A tryptophan on a helix, its broad ring flanked by aliphatic and charged side chains, marked the site studied on an NAD(P)H-dependent FMN reductase from Actinomycetes. The binder was a nanobody, numbered sequentially rather than by an antibody scheme. All structures and binding effects were model predictions, and experiments might show otherwise.

Target sequence: MDDWPRMAIIVDGPDPAGRAVADWLADLACHRHGIEADLLDLGAAGLPEVADRHVPTPPAVRDLAPWLAVAAGFVVVVPPRSPASLENAVVWWGPGWRGKPVAFASPAPNPDRLPALRRLRDLFTAAHAVLVDEVVGFRDPRREERAARVLDELAALATGSSTQQRKE

Starting nanobody: QVQLVESGGGLVQAGGSLRLSCAASGSTSRIIVMGWYRQAPGKERELVAAIFSGSGRTYYADSVKGRFTISRDNAKNTVYLQMNSLKPEDTAVYYCAALLFGSAKLYWGQGTQVTVSS

Co-folded model of the target and the binder:
């Protein structure tokens, strides 16, 4: 067993509300023992925003793939409208998601009702990711408690049920 | 923004050693991981080794485990790749790369040639 599981908090594009959620999660995770969290804003990666599945994998996707593979789990910040680039990223890194725990957070007031969340859940399920059911709503008065539960679940799933690390 | 400057490449006989250096400047406090990629002629660029700033956790490609060691001097914002027991198949252009907190953009150095002769 190497070090603590590394989690990637993924946000796409220059959505200020989504970025605020991502920043908040990163700060909360930074104060937790047993997790290392990285914030990855896909908007800066130069990923194609228009899907063309007839072209080879872009170099930016290929070069970034090992860093995603190192991540033990993910929190995806879901905007009110899911941009094609985020959905395309799930498709491009298809095998890389397999078996990885994925949780969701959103700046939206009722994130469970977002069509974007439903679509992303479908894409990650098709990629064989392990989805955490609880969604972290940034506007929820108990968002810190929910985030803590979600991060604990991600860490537990990421370590493959190593009870020694989870109990500490 | 970061700038990465590599040094230490060269020609060496099989079984020999080289030490690569990568000095980072700019927004270096935001770097979460630095590493080395390599690209041999006709092949895709591949990650060889990486070191995370916070934990110091390291990663190595299977082909270099036990022979290469990555290390970091935090005071100098410099990452080193000690390459021992070099083989002709290690011949490649080696690129330093960095990923910064809050971005999925990789920053790249200019590359340094490593040539291992038999």

That tryptophan, Trp67, met the nanobody's framework and all three CDR loops, while CDR3 also ran along the target's Asp38 to Asp41. Below, swapped positions belong to the nanobody and their contact partners to the target. Each mutant was compared with the working design, the best so far.

The first mutant was S103L+A104L+L106V. Ser103 had grazed the target, Ala104 had touched Leu42 and made a backbone hydrogen bond with Asp41, and Leu106 had rested on Asp63, Leu64 and Trp67. It was far inferior by the score. No reliable pose emerged, so the contacts offered no explanation.

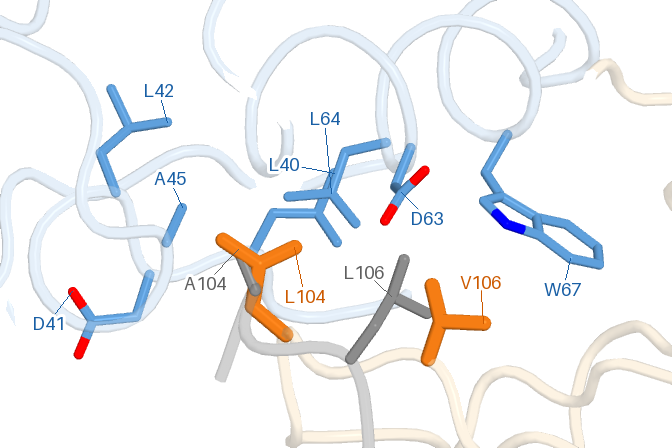
A104L and L106V near target Asp41, Leu42 and Trp67, with old side chains gray, new ones orange and target residues blue. Here and below, any dashes link polar atoms that lie close in one sampled model; only those that persist from model to model count as bonds in the text.

In V33S+Y59M, the outgoing valine had touched Trp67 and the tyrosine Val70. The pair was predicted to stabilize the complex and became the working design. Ser33 hydrogen-bonded to Trp67, while Met59 reached Pro66, Trp67 and Val70, its flexible chain perhaps following this nonpolar patch better than a rigid ring.

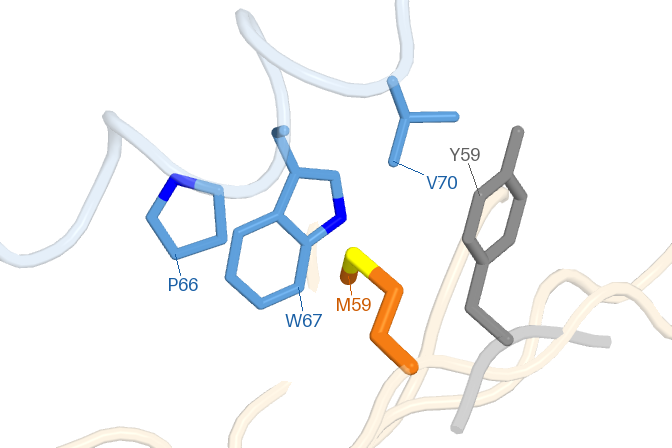
Y59M beside target Pro66, Trp67 and Val70.

I32D+A104D replaced an isoleucine lying against Asp38 and an alanine contacting Leu40, Asp41 and Leu42. Predicted binding was much weaker. Asp32 formed a salt bridge with Arg6 but sat near the like-charged Asp38, and Asp104 lost the backbone bond to Asp41. Both carboxylates probably suited this acidic stretch poorly.

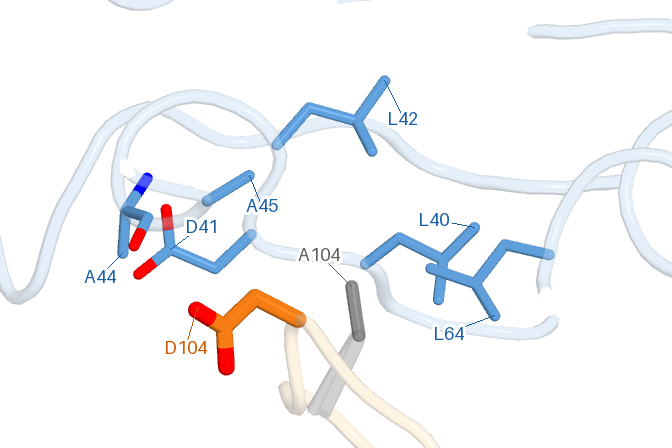
A104D near target Leu40, Asp41 and Leu42.

R57E+K105L altered residues that had leaned on Val70 and Ala44, respectively. By the score, it was inferior. Glu57 paired with Arg6 and Leu105 only brushed Ala44, changes that did not clearly account for the decline.

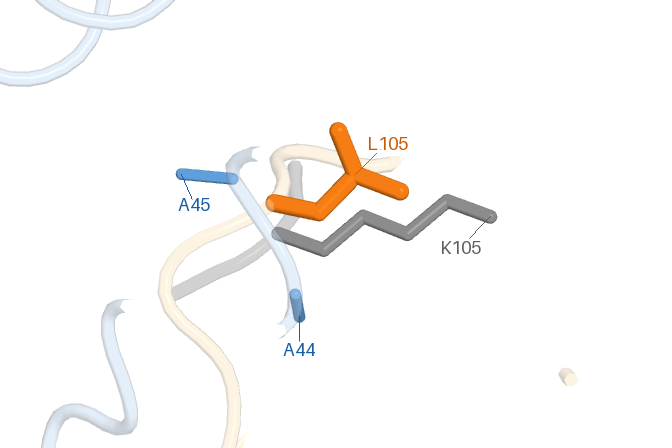
K105L beside target Ala44 and Ala45.

Before F52Y+S55D, Phe52 had covered Arg6, Trp67 and Val70, and Ser55 had skimmed Arg6 and Glu36. The score was essentially unchanged, and the working design stayed. Tyr52 kept the same partners and Asp55 bridged to Arg6, a gain possibly offset when the binder's Tyr37 stopped packing against Trp67.

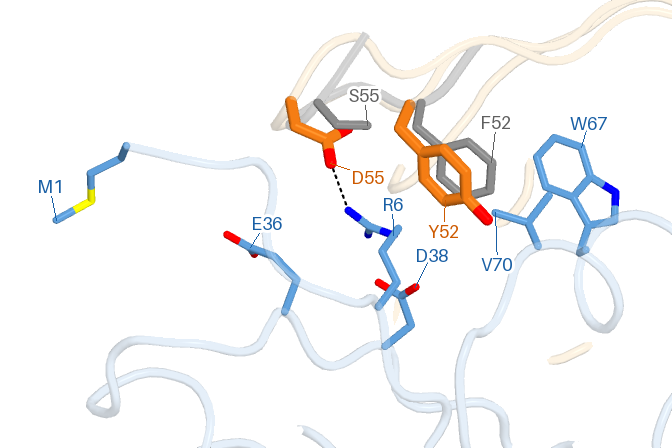
F52Y and S55D near target Arg6, Glu36, Trp67 and Val70.

S103T+L106K changed a serine backbone-bonded to Leu39 and a leucine lying on Asp63 and Trp67. This was predicted to destabilize the complex severely, and no dependable pose was found. Burying a lysine charge beside Trp67 might have been costly, though the threonine could not be cleared.

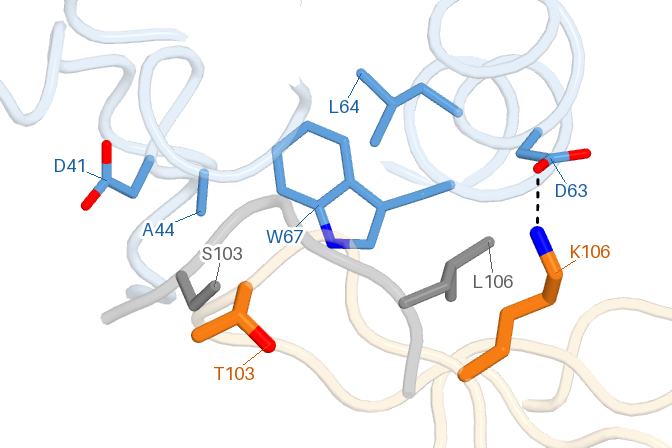
L106K and S103T near target Asp41, Asp63 and Trp67.

Next came S33P+F52W+G102P. Ser33 had hydrogen-bonded to Trp67, Phe52 had spanned Arg6, Trp67 and Val70, and the Gly102 backbone had bonded to Arg19 and Leu39. The mutant was predicted to bind far more weakly. Trp52 found no new partners, Pro33 lost the hydrogen bond, and Pro102 exchanged both of its bonds for one to Asp41. Proline lacks an amide hydrogen, which may have disturbed the backbone pairing.

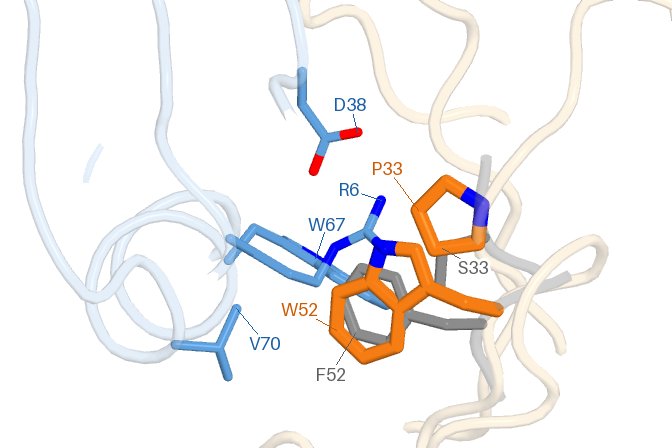
F52W and S33P near target Arg6, Trp67 and Val70.

L99R+E103 chemistry aside, the swaps L99R+S103E involved a leucine touching Leu40 and Trp67 and the serine bonded to Leu39. The mutant proved superior by the score and was carried forward. Glu103 preserved the backbone bond. Arg99 kept the leucine's packing while adding a salt bridge to Asp38 and a hydrogen bond to the Leu39 backbone, plausibly the source of the gain.

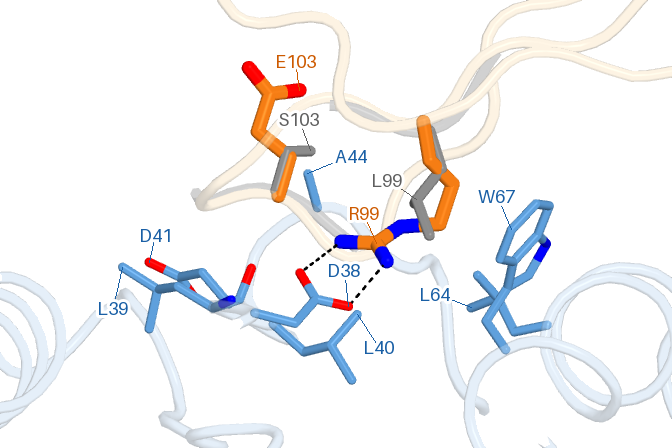
L99R and S103E near target Asp38, Leu39, Leu40 and Trp67.

S33D+S55A+F101I removed a serine against Trp67, another bonded to Glu36, and a phenylalanine touching Ala26, Cys30, Asp38 and Leu39. Binding was predicted to weaken. Neither Ala55 nor Ile101 held a lasting contact, and Asp33 reached Arg6 only by approaching Asp38. Lost contacts and repulsion may both have contributed.

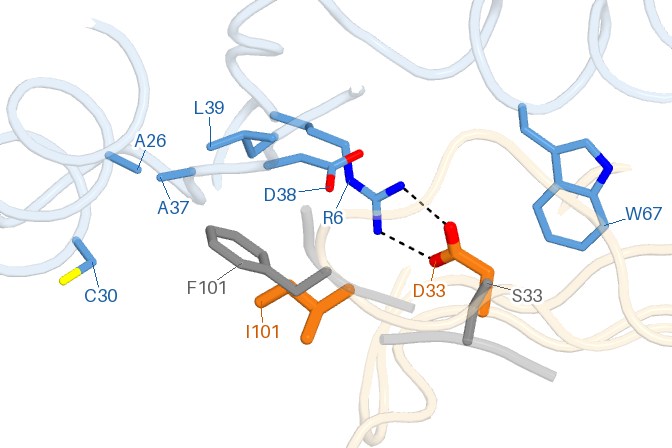
F101I and S33D near target Arg6, Cys30, Asp38 and Trp67.

With S33G+G102D, the residues replaced had touched Trp67 and bonded to Arg19 and Leu39, respectively. The swaps were predicted to destabilize the complex. Gly33 scarcely met Trp67, Asp102 made no salt bridge with Arg19, and the binder's Ala104 lost its bond to Asp41, suggesting that CDR3 had loosened.

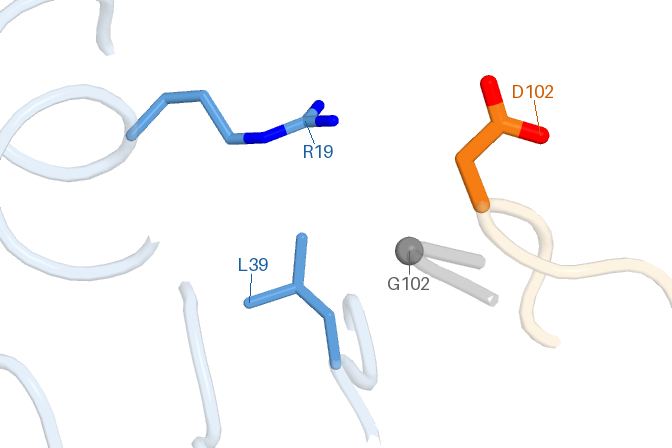
G102D beside target Arg19 and Leu39.

F52Y+L106M changed the ring over Arg6, Trp67 and Val70 and the leucine on Asp63, Leu64 and Trp67. It ranked as inferior by the score. Tyr52 hydrogen-bonded to Asp38 but left Val70, and Met106 lost Trp67. Since F52Y had appeared in a neutral mutant, the methionine was the likelier cause.

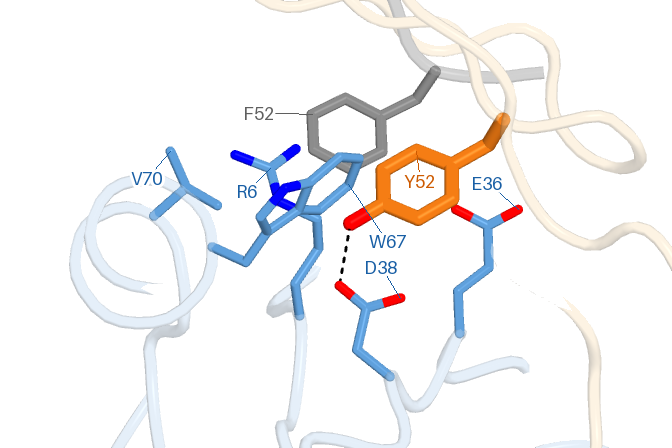
F52Y near target Arg6, Asp38, Trp67 and Val70.

In S33W+L106P, both original residues had touched Trp67, and the leucine also Asp63 and Leu64. Weaker binding was predicted. Trp33 still met Trp67, but Pro106 made no persistent contact and the binder's Arg99 left Leu40 and Trp67, so the nonpolar packing seemed to have opened.

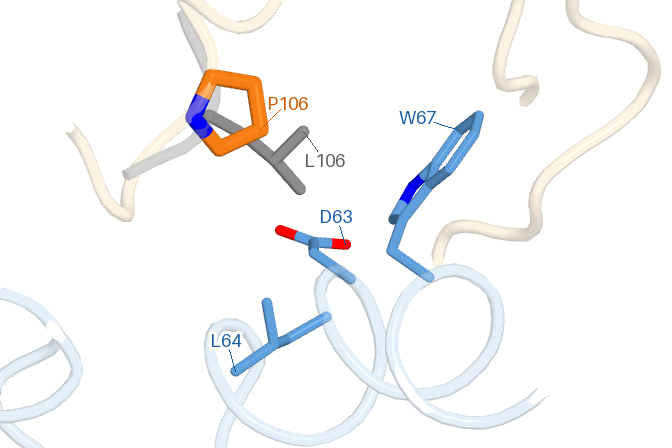
L106P near target Asp63, Leu64 and Trp67.

S55I+K105R replaced the serine bonded to Glu36 and the lysine against Ala44. The result was inferior by the score. Arg105 kept Ala44, whereas Ile55 lay against Asp3, so losing the hydroxyl's bond to Glu36 may have mattered more.

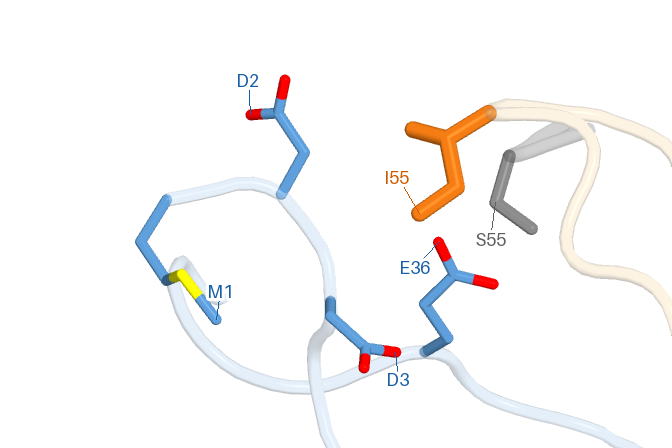
S55I near target Asp3 and Glu36.

G102Y+K105L altered the glycine bonded to Arg19 and Leu39, along with that same lysine on Ala44. This mutant was predicted to bind more tightly and became the working design. Tyr102 lay against Val11, Arg19, Ala22 and Leu39, hydrogen-bonded to Asp23 and the Arg19 backbone, and paired its backbone with Leu39 and Asp41. Leu105 made only glancing contacts, so the tyrosine, with its nonpolar ring and polar tip, probably supplied the gain.

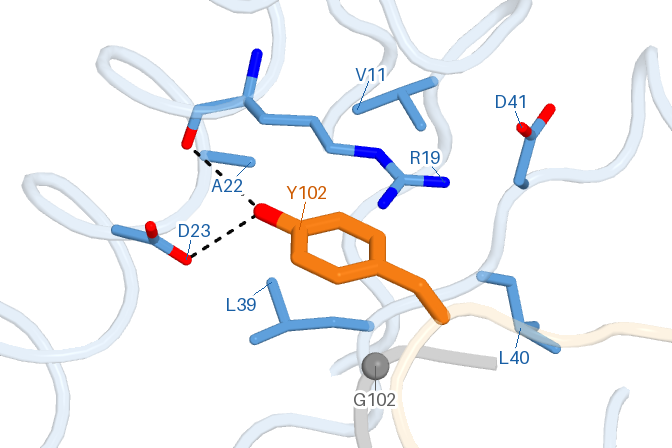
G102Y among target Val11, Arg19, Ala22, Asp23 and Leu39.

R57E+R99L+E103S included two reversions. Arg57 and Glu103 had made only faint contacts, while Arg99 had bridged to Asp38 and touched Leu40, Leu64 and Trp67. Together the swaps were predicted to stabilize the complex, and all were kept. Glu57 paired with Arg6, Leu99 retained the nonpolar contacts, and Ser103 made a backbone bond with Asp41. Both R57E and K105L, unfavorable together earlier, were now present, suggesting that their effects depended on context.

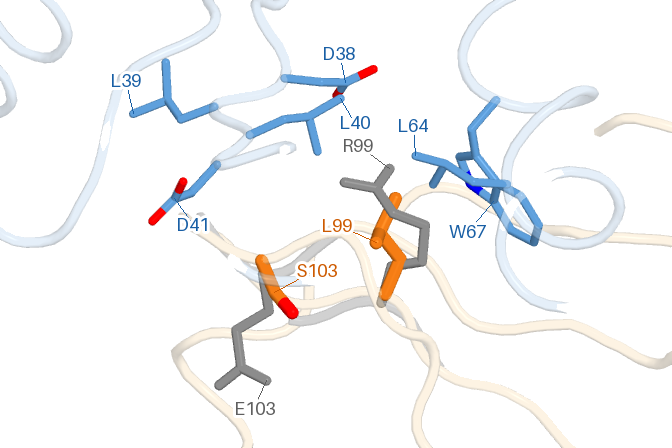
R99L and E103S near target Asp38, Leu40, Asp41 and Trp67.

Y102G+S103H removed the tyrosine spanning Val11, Arg19, Asp23 and Leu39 and the serine bonded to Asp41. Predicted binding became far weaker. Gly102 kept only the backbone bond to Leu39, and His103 lost the one to Asp41. This supported a role for the ring, although the histidine could have shared the blame.

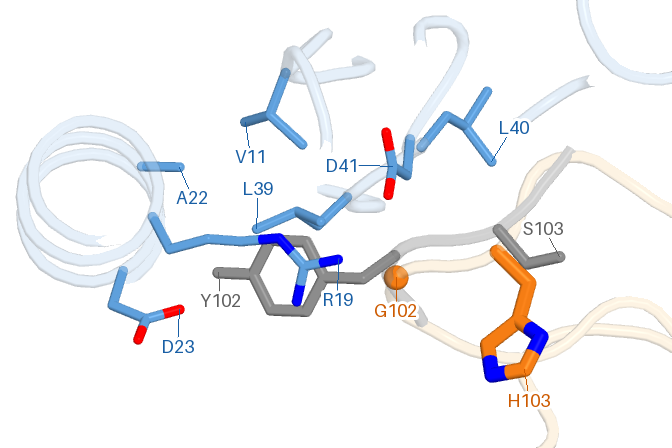
Y102G and S103H near target Arg19, Asp23, Leu39 and Asp41.

L100M+L105G exchanged leucines that had grazed Leu39 and rested on Ala45, respectively. The score hardly moved, and neither swap was kept. Met100 stayed peripheral and Gly105 made no lasting contact, while the binder's Ala104 took up Ala44 and Ala45, perhaps compensating.

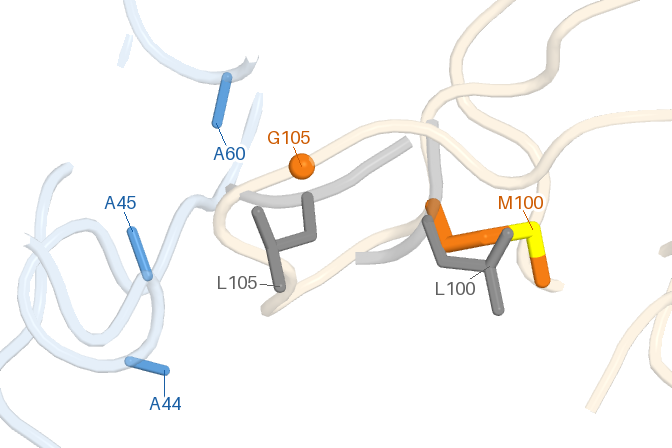
L105G and L100M near target Ala44, Ala45 and Ala60.

The best design overall carried V33S+R57E+Y59M+G102Y+K105L. It was far superior to the start by the score, with a confidently predicted interface.

Final nanobody: QVQLVESGGGLVQAGGSLRLSCAASGSTSRIISMGWYRQAPGKERELVAAIFSGSGETMYADSVKGRFTISRDNAKNTVYLQMNSLKPEDTAVYYCAALLFYSALLYWGQGTQVTVSS

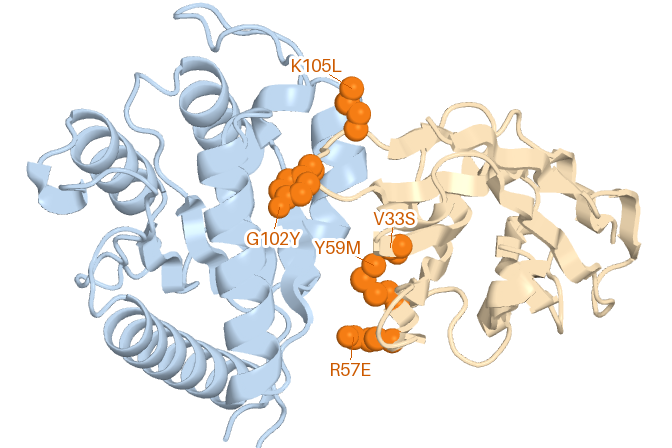
The final complex, with the target pale blue, the nanobody pale orange and side chains differing from the start as orange spheres.

The predictions favored surrounding the target's Trp67 with a small serine at binder position 33 and nonpolar side chains at 52, 59 and 99, although arginine also served at 99. Leucine was preferred at 106, where every mutant with a replacement fared worse. In CDR3, they favored tyrosine at 102, reaching the target's Arg19 and Asp23, and backbone pairing with its Leu39 and Asp41, with serine at 103 and alanine at 104. The binder's Ser55 and Glu57 suited the target's Glu36 and Arg6, and framework residues Glu44 and Arg45 complemented its Arg62 and Asp63. Positions 100 and 105 appeared tolerant. Because swaps always came in groups, these assignments remained inferences, but the predictions argued against prolines at the interface, larger residues at 104, and carboxylates at 32 or 33 beside the target's Asp38.